Side-Chain Replacements in a Nanobody Designed Against a Barstar Domain Protein

The starting design is a nanobody that lays its CDR3 loop against a barstar (barnase inhibitor) domain-containing protein from Acetobacteraceae.

Target: MPLTLVVHDLDMPGTATSPDALRAFHDAIWELAPTHWHVSSCSVLLNTSVSPTYLRDVLVRALGRAGGTPGLMLVTRVSDNAAWCGLPAEGEQWLRATVE

Starting nanobody: QVQLQESGGGLVQAGGSLRLSCAASGSVSSYADYGWYRQAPGKQRELLASITSDGRTDYADSVKDRFTISRDNAKNTVYLQINSLKPEDTAVYYCNSRYSVVGKPAKQYWGQGTQVTVSS

Predicted structure:
Amino acid sequence: MPLTLVVHDLDMPGTATSPDALRAFHDAIWELAPTHWHVSSCSVLLNTSVSPTYLRDVLVRALGRAGGTPGLMLVTRVSDNAAWCGLPAEGEQWLRATVE
Amino acid sequence: QVQLQESGGGLVQAGGSLRLSCAASGSVSSYADYGWYRQAPGKQRELLASITSDGRTDYADSVKDRFTISRDNAKNTVYLQINSLKPEDTAVYYCNSRYSVVGKPAKQYWGQGTQVTVSS
């Protein structure tokens, strides 16, 4: 199953995203990819077969039903040619098991 | 690692009640969100009720008048009170635990399920 990265601004300091909108976003993540990892407050890696376009659309709609909207959202596939540093051990293990 | 064990199922007459329990073990069980699902033979697993770590509840429309989810963090146990049972409530009932925080991969766990059989 492909690995997909979502970068967003929903949880940035000073944003107006409501708790209900954040919950709707997180619920949609769980529905689409139970195997996922919030690498930072503004990024999530998802193990999902849906296209980046479909994923973006579902996430934006879930936010909209709860009265929210992203200021930005970038959705892209992650290739098997990934590199990293500074990850916690559990995150590194997760990446190796998911990418490889 | 979280382990979930359901109990409290059984055979009950229509109109009766049962209290299902989901005993959770593991270091993060009090911070997890929990859900109760059911699956009848030949049907898809359906979400019935959920409870967040801070105690917020949500219910499927089909059961919201009859089912009540609760949690006791001191016992690491989540309950589903199921009242006014009907034959169509016959299913295997599953507990689900979800934990997703920044910096750690998401964790989801399922119990083995407990059978509820409602006779007419």

Residues are numbered sequentially along each chain, not by an antibody scheme. Every structure and binding outcome here comes from computation, and none from experiment.

The nanobody's R98, S100, A106 and Q108 gather around W30 on a target helix. The loop also follows a target strand, with backbone hydrogen bonds from G103 to target H38 and from A106 to target H36. Its P105 nestles among target W37, E90, G91 and W94, and its K107 forms a salt bridge with E90. In CDR2, R56 lies near the like-charged target R23. Each candidate below carries replacements in the nanobody and is compared with the parent, the best design up to that point.

The first candidate is Y99L+S100A+V101T. Y99 and V101 only graze target W30 and H38, respectively, while S100 rests on W30 and hydrogen-bonds to target H36. The candidate ranks about level with the parent, which is retained. Alanine gives up the hydrogen bond but stays against W30, and the other two positions remain marginal. That bond appears dispensable, at least in this combination.

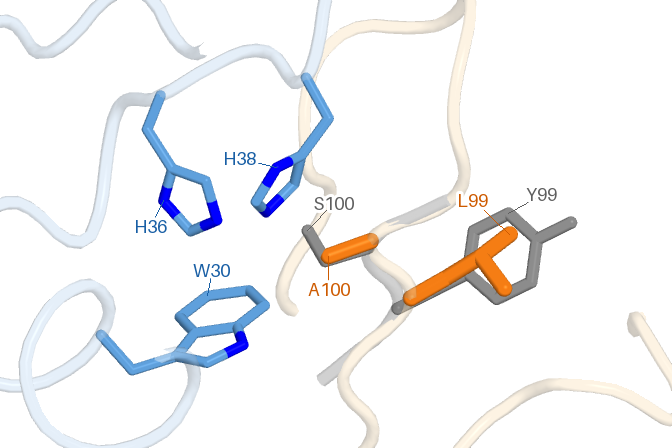
S100A and Y99L beside target W30, H36 and H38, with old side chains gray, new ones orange and target residues blue. Here and below, any dashes link polar atoms that lie close in one sampled model; the discussion ignores those that don't recur across predictions.

V101T+V102T+G103I alters the stretch along the target strand, where V101 brushes H38, V102 lies against S40 and S41, and G103 pairs with the H38 backbone. This candidate outperforms the parent in silico and takes its place. T102 contacts target H38 and S40 and makes a hydrogen bond involving the backbone with W37. I103 trades the glycine's backbone pairing for packing on target P88, and K104 takes over the E90 salt bridge from K107. Added polar and nonpolar contact plausibly helps, though no one replacement can be credited.

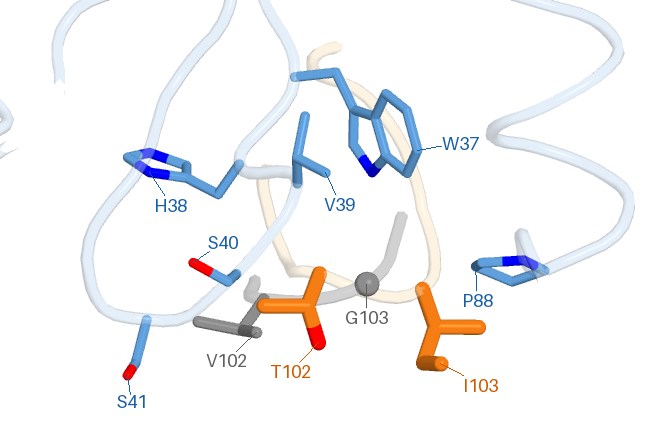
V102T and G103I with target W37, H38, V39, S40, S41 and P88.

R98N shortens an arginine that lies against target W30. The change is expected to reduce affinity. Asparagine still touches the tryptophan, so a lost contact is not the explanation. Arginine's length and positive charge may simply suit an aromatic face better.

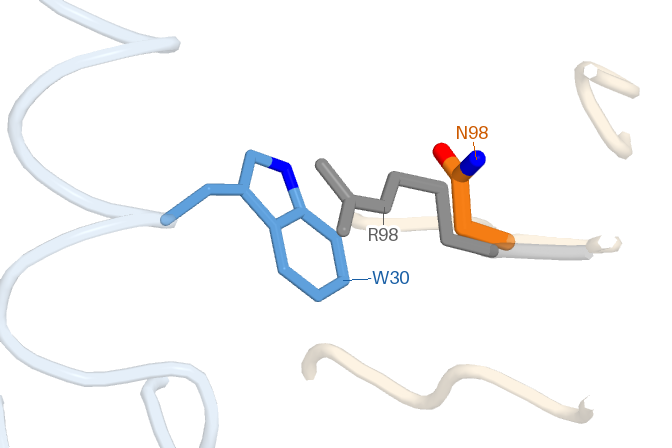
R98N next to target W30.

S50P+D58S+Y99G combines two CDR2 positions that have no steady target contact with the tyrosine at the edge of target W30. It ranks far worse. S58 gains a hydrogen bond to target R23, which P50 just reaches, but S100 loses target W30 and H36, and T102 leaves H38. Proline restricts a backbone and glycine loosens it, so either could be unsettling the loop.

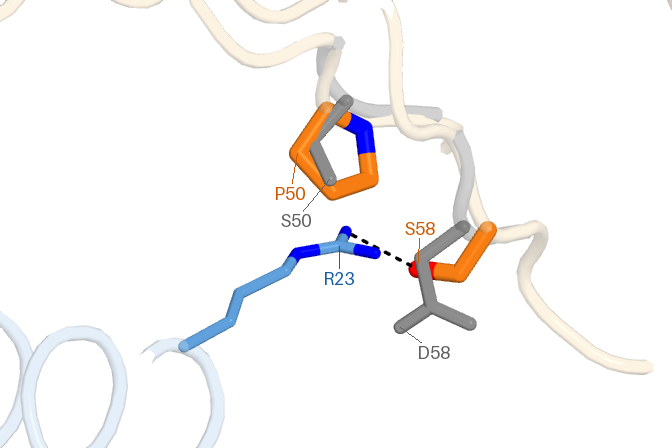
D58S and S50P near target R23, with the old nanobody laid onto the new pose.

In T101I+K104Q+Q108E, the outgoing residues are a threonine skimming target W37 and H38, the lysine paired with target E90, and a glutamine resting on target W30. By the model, this candidate is much less likely to bind, and no reliable pose emerges. Removing a positive charge and adding a negative one may be unfavorable near an acidic partner, but there are no trustworthy contacts to confirm it.

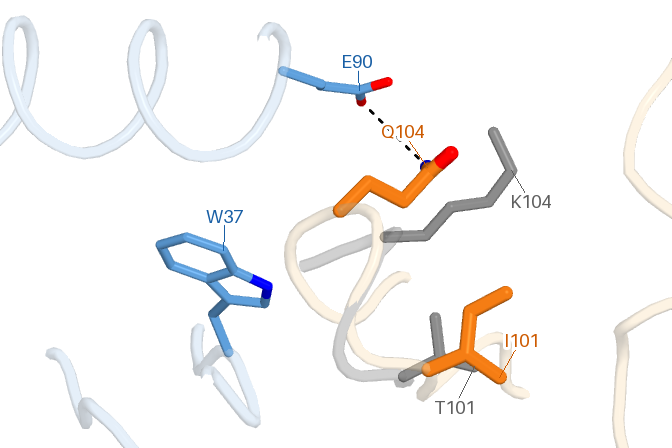
K104Q and T101I with target W37 and E90.

R98L+Y99E+A106F changes three neighbors of target W30. R98 lies on it, Y99 grazes it, and A106 fits against both W30 and target H36 while bonding to the H36 backbone. The candidate underperforms badly in silico and cannot be placed with confidence. Phenylalanine may be too large for the alanine's space, although the other replacements could also be responsible.

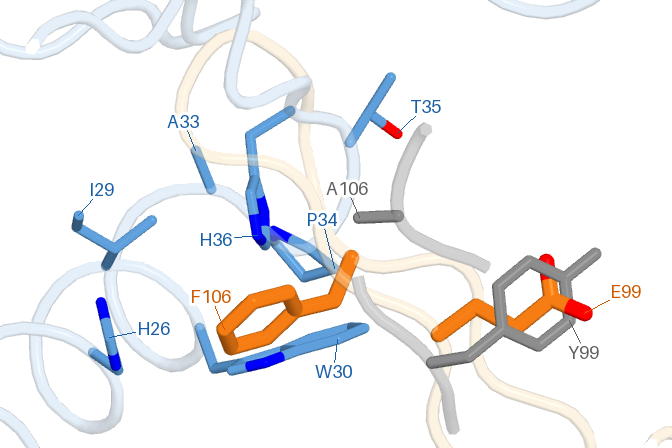
A106F and Y99E laid onto the parent's pose, with target H26, I29, W30, A33, P34, T35 and H36.

S100L+T101Y+I103T replaces the serine held against target W30 and H36, the lightly engaged T101, and the isoleucine on target P88. It ranks worse than the parent. The pose shifts, with L100 now on target H26 and H38, and T102 no longer packing on H38 or S40. T103 keeps P88 and adds a backbone bond to target G91. One reading is that leucine cannot fit where serine sat and displaces the loop.

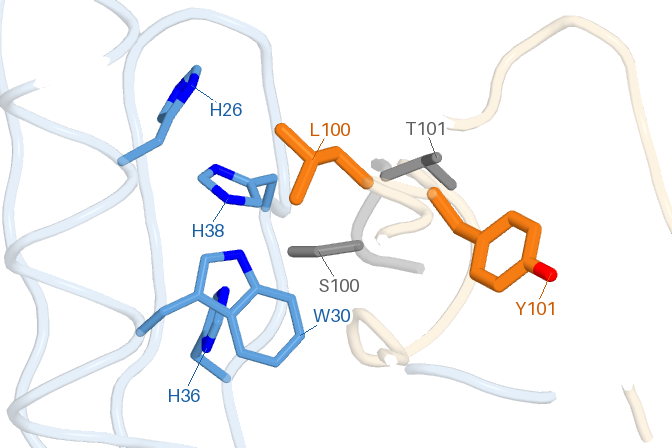
S100L and T101Y with target H26, W30, H36 and H38.

P105L exchanges the proline seated among target W37, E90, G91 and W94. Affinity is expected to fall. Leucine keeps all of these but G91, yet the pose moves, S100 loses target W30 and H36, and T102 loses its bond to W37. Proline probably both fills this hollow and fixes the shape of the loop, and a flexible hydrophobic residue does only part of that job.

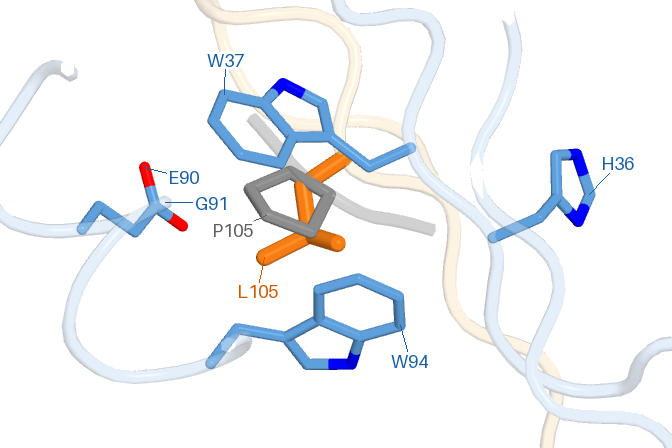
P105L among target H36, W37, E90, G91 and W94.

Y99D+I103L+P105G changes the same proline, along with Y99 beside target W30 and I103 on target P88. The model finds it far less likely to bind and gives it no dependable pose. Glycine offers neither proline's packing surface nor its rigidity, which is consistent with P105L, though its effect is not isolated here.

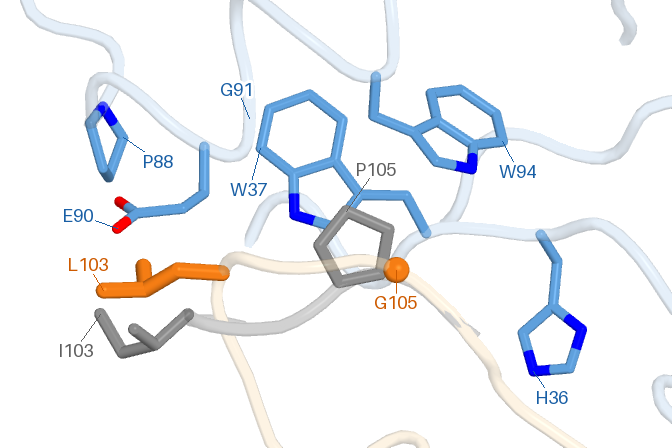
P105G and I103L with target H36, W37, P88, E90, G91 and W94.

S100N puts a larger polar group in place of the serine that contacts target W30 and H36. It underperforms in silico. Asparagine lies against target H38 instead, T102 moves from H38 to target V39, and the K104 salt bridge to target E90 disappears. An ability to form hydrogen bonds does not seem to make up for extra size here.

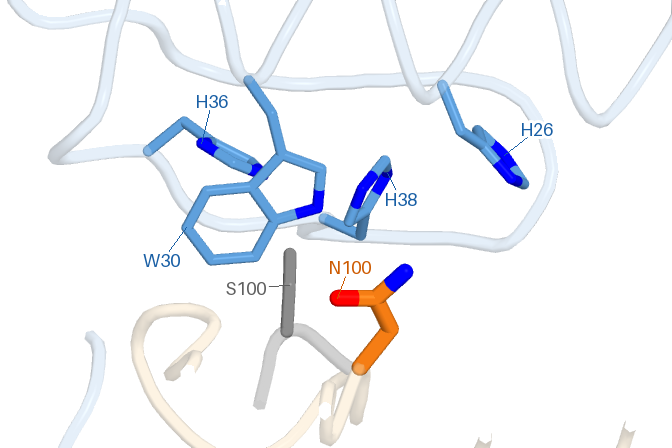
S100N with target H26, W30, H36 and H38.

R98Y+Y99W+K107D involves the arginine on target W30 and two residues that, in this parent, only brush that ring. The candidate ranks far worse, and its position on the target is uncertain. Aromatic crowding and the charge reversal are both possible causes.

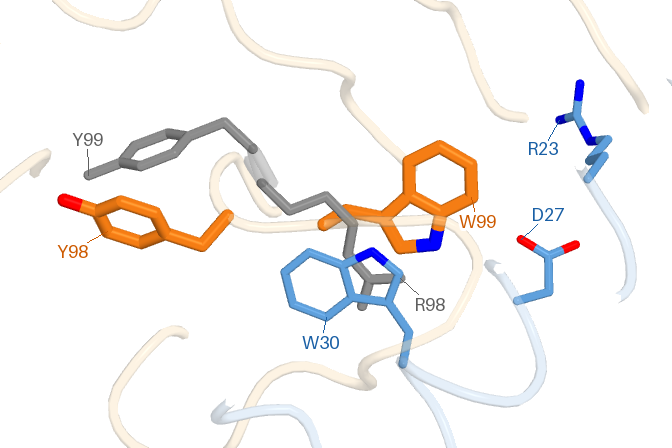
R98Y and Y99W laid onto the parent's pose, with target R23, D27 and W30.

K107D alone reverses the charge of that lysine at the fringe of target W30. This is expected to reduce affinity. Aspartate is just as peripheral, but S100 loses target W30 and H36, and T102 slips from H38 to V39. Since K107 reaches target E90 in the starting design, an acid here may be repelled by that glutamate. A residue with little direct contact can still matter.

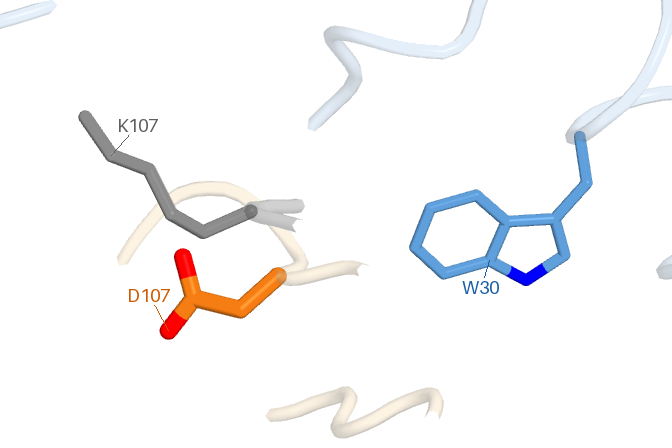
K107D near target W30.

Y99G+T101S+Q108S trims three side chains. Y99 and T101 make glancing contacts with the target, and Q108 lies against its W30. By the model, binding becomes much less likely, with no well-defined pose. The loop may lose both coverage of the tryptophan and internal support, but the contributions cannot be separated.

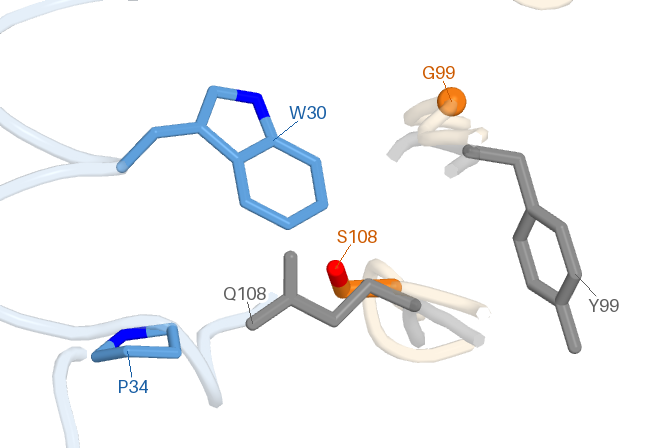
Q108S and Y99G with target W30 and P34.

S100T adds just a methyl group to the serine against target W30 and H36. It ranks worse. Threonine keeps the hydroxyl yet ends up on target H38, as asparagine did, and P105 loses its packing on target E90 and G91. Given that alanine stays on W30, small size appears to matter more at this position than the hydroxyl does.

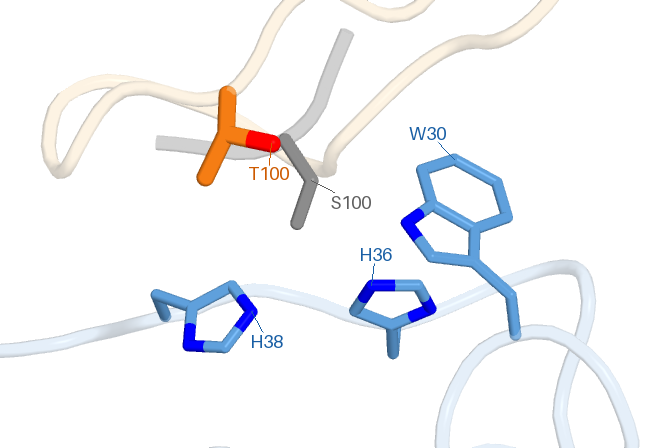
S100T with target W30, H36 and H38.

D58Y replaces a CDR2 aspartate that has no steady contact with the target. It is expected to enhance affinity, and the candidate becomes the parent. Tyrosine packs against target R23, extending the interface beyond CDR3. An aromatic ring is a good partner for arginine's flat, charged end, and this replacement also removes an acid that drifts near target D20 in several earlier candidates. Because it is made alone, the gain can be assigned to it.

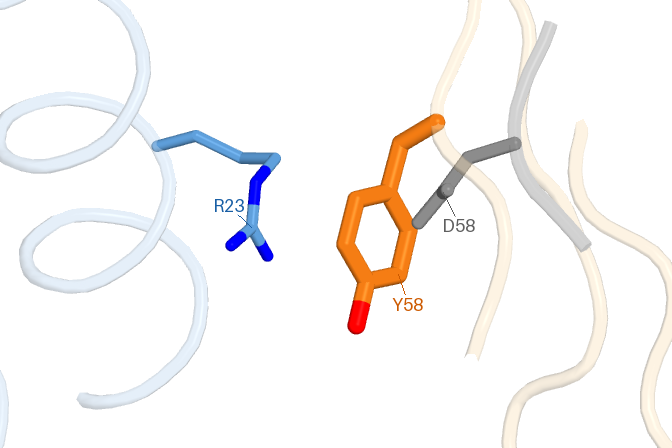
D58Y beside target R23.

S100Y+T102L+K104E acts on three engaged residues. S100 now hydrogen-bonds to target H36 and H38 as well as touching W30, T102 lies along the target strand, and K104 pairs with target E90. The candidate underperforms by a wide margin in silico. Y100 reaches target H26, W30 and H38 but loses H36, L102 gives up H38, and P105 pulls away from E90 and G91. E104 bonds with target W37 but cannot keep the salt bridge. Bulk at 100 and a like charge near E90 are both plausible causes.

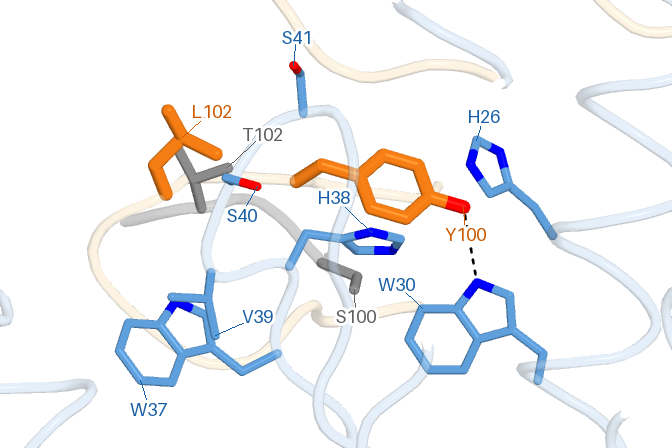
T102L and S100Y with target H26, W30, W37, H38, V39, S40 and S41.

Y31D+Y99L+K104T changes a CDR1 tyrosine with no steady target contact, the tyrosine grazing target W30, and the lysine paired with target E90. By the model it is more likely to bind, and all three replacements pass into the new parent. T104 hydrogen-bonds to E90 while K107 regains its salt bridge there, although S100 loses its bond to target H38. D31 stays off the interface and L99 remains marginal. Sharing E90 between a short hydroxyl and a lysine may explain the gain, but no replacement is tested alone.

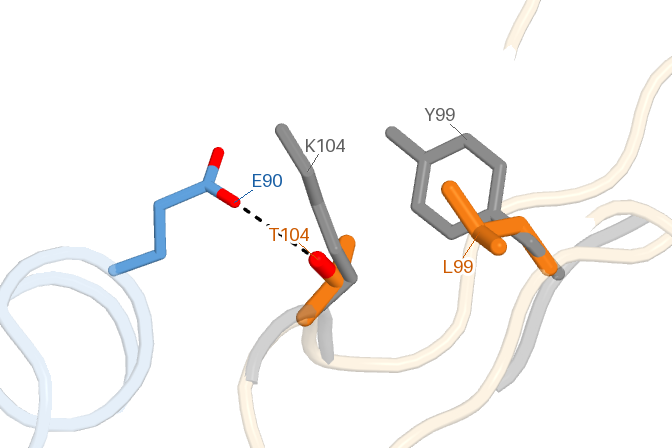
K104T and Y99L, shown with target E90.

T104Y enlarges the threonine that hydrogen-bonds to target E90. It ranks worse. Tyrosine leans on the glutamate without forming that bond, S100 loses target W30 and H36, and T102 slides from H38 to V39. The ring probably carries its hydroxyl too far out and pushes the loop out of position.

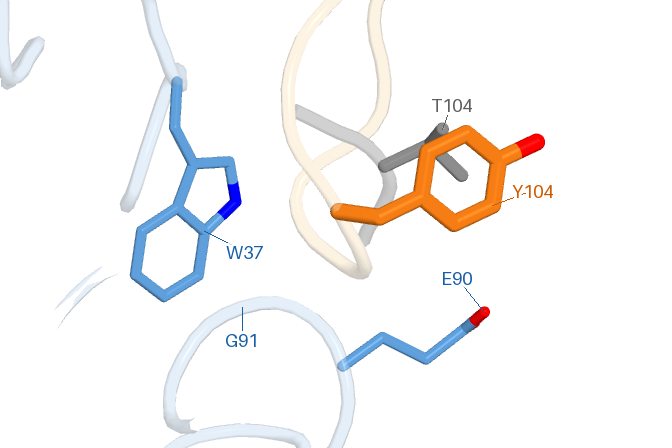
T104Y with target W37, E90 and G91.

L99F+T101I+I103V changes three lightly engaged residues: L99 by target W30, T101 by W37 and H38, and I103 by W37, P88, E90 and G91. A large drop in affinity is expected. V103 packs on P88, I101 stays marginal and F99 has no steady contact, while S100 and T102 slip as they do with T104Y. The local contacts do not explain so large a loss, which may reflect a change in loop shape.

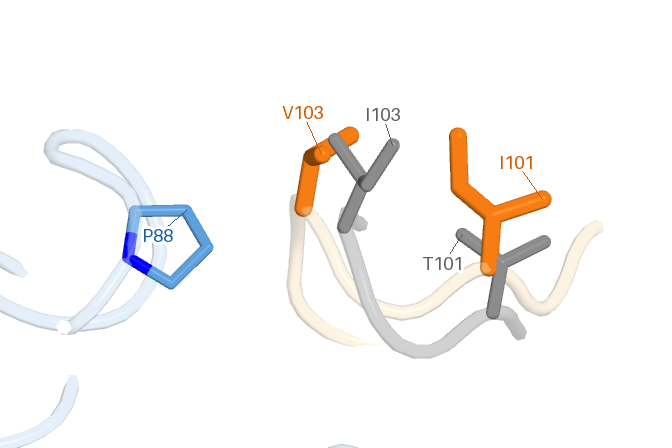
I103V and T101I near target P88.

The best design overall therefore carries Y31D+D58Y+Y99L+V101T+V102T+G103I+K104T. It ranks far better than the starting design, and its predicted interface is confident.

Final nanobody: QVQLQESGGGLVQAGGSLRLSCAASGSVSSDADYGWYRQAPGKQRELLASITSDGRTYYADSVKDRFTISRDNAKNTVYLQINSLKPEDTAVYYCNSRLSTTITPAKQYWGQGTQVTVSS

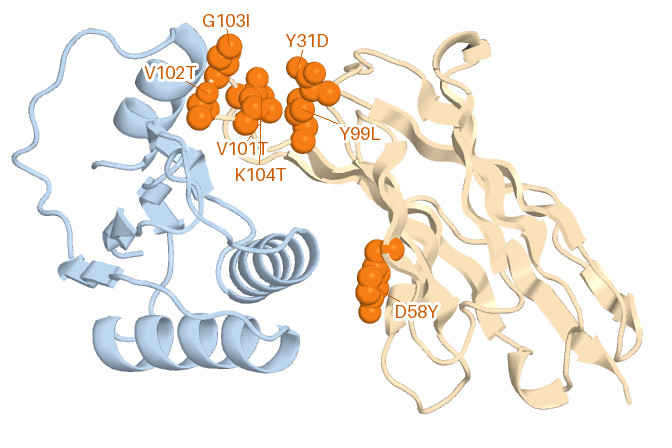
The final complex, with the target pale blue, the nanobody pale orange and side chains that differ from the start as orange spheres.

The predictions favor a nanobody that covers target W30 while staying closely fitted to the neighboring strand. Around W30, they favor arginine at 98, which in the final design also forms a salt bridge with target D27, together with alanine at 106, glutamine at 108 and a very small residue at 100. Threonine at 102 suits target W37, H38 and S40, and proline at 105 suits the hollow formed by W37, E90, G91 and W94. Target E90 is well served by a short hydrogen-bond donor at 104 and a lysine at 107. In CDR2, tyrosine at 58 adds packing on target R23, while R56 rests on target P19.

The same predictions argue against anything larger than serine at 100, replacing the proline at 105, shortening the arginine at 98, an aromatic ring at 104, and acidic residues near target E90, especially at 107. They favor adding contact at the edge of the interface while leaving the seating of CDR3 intact.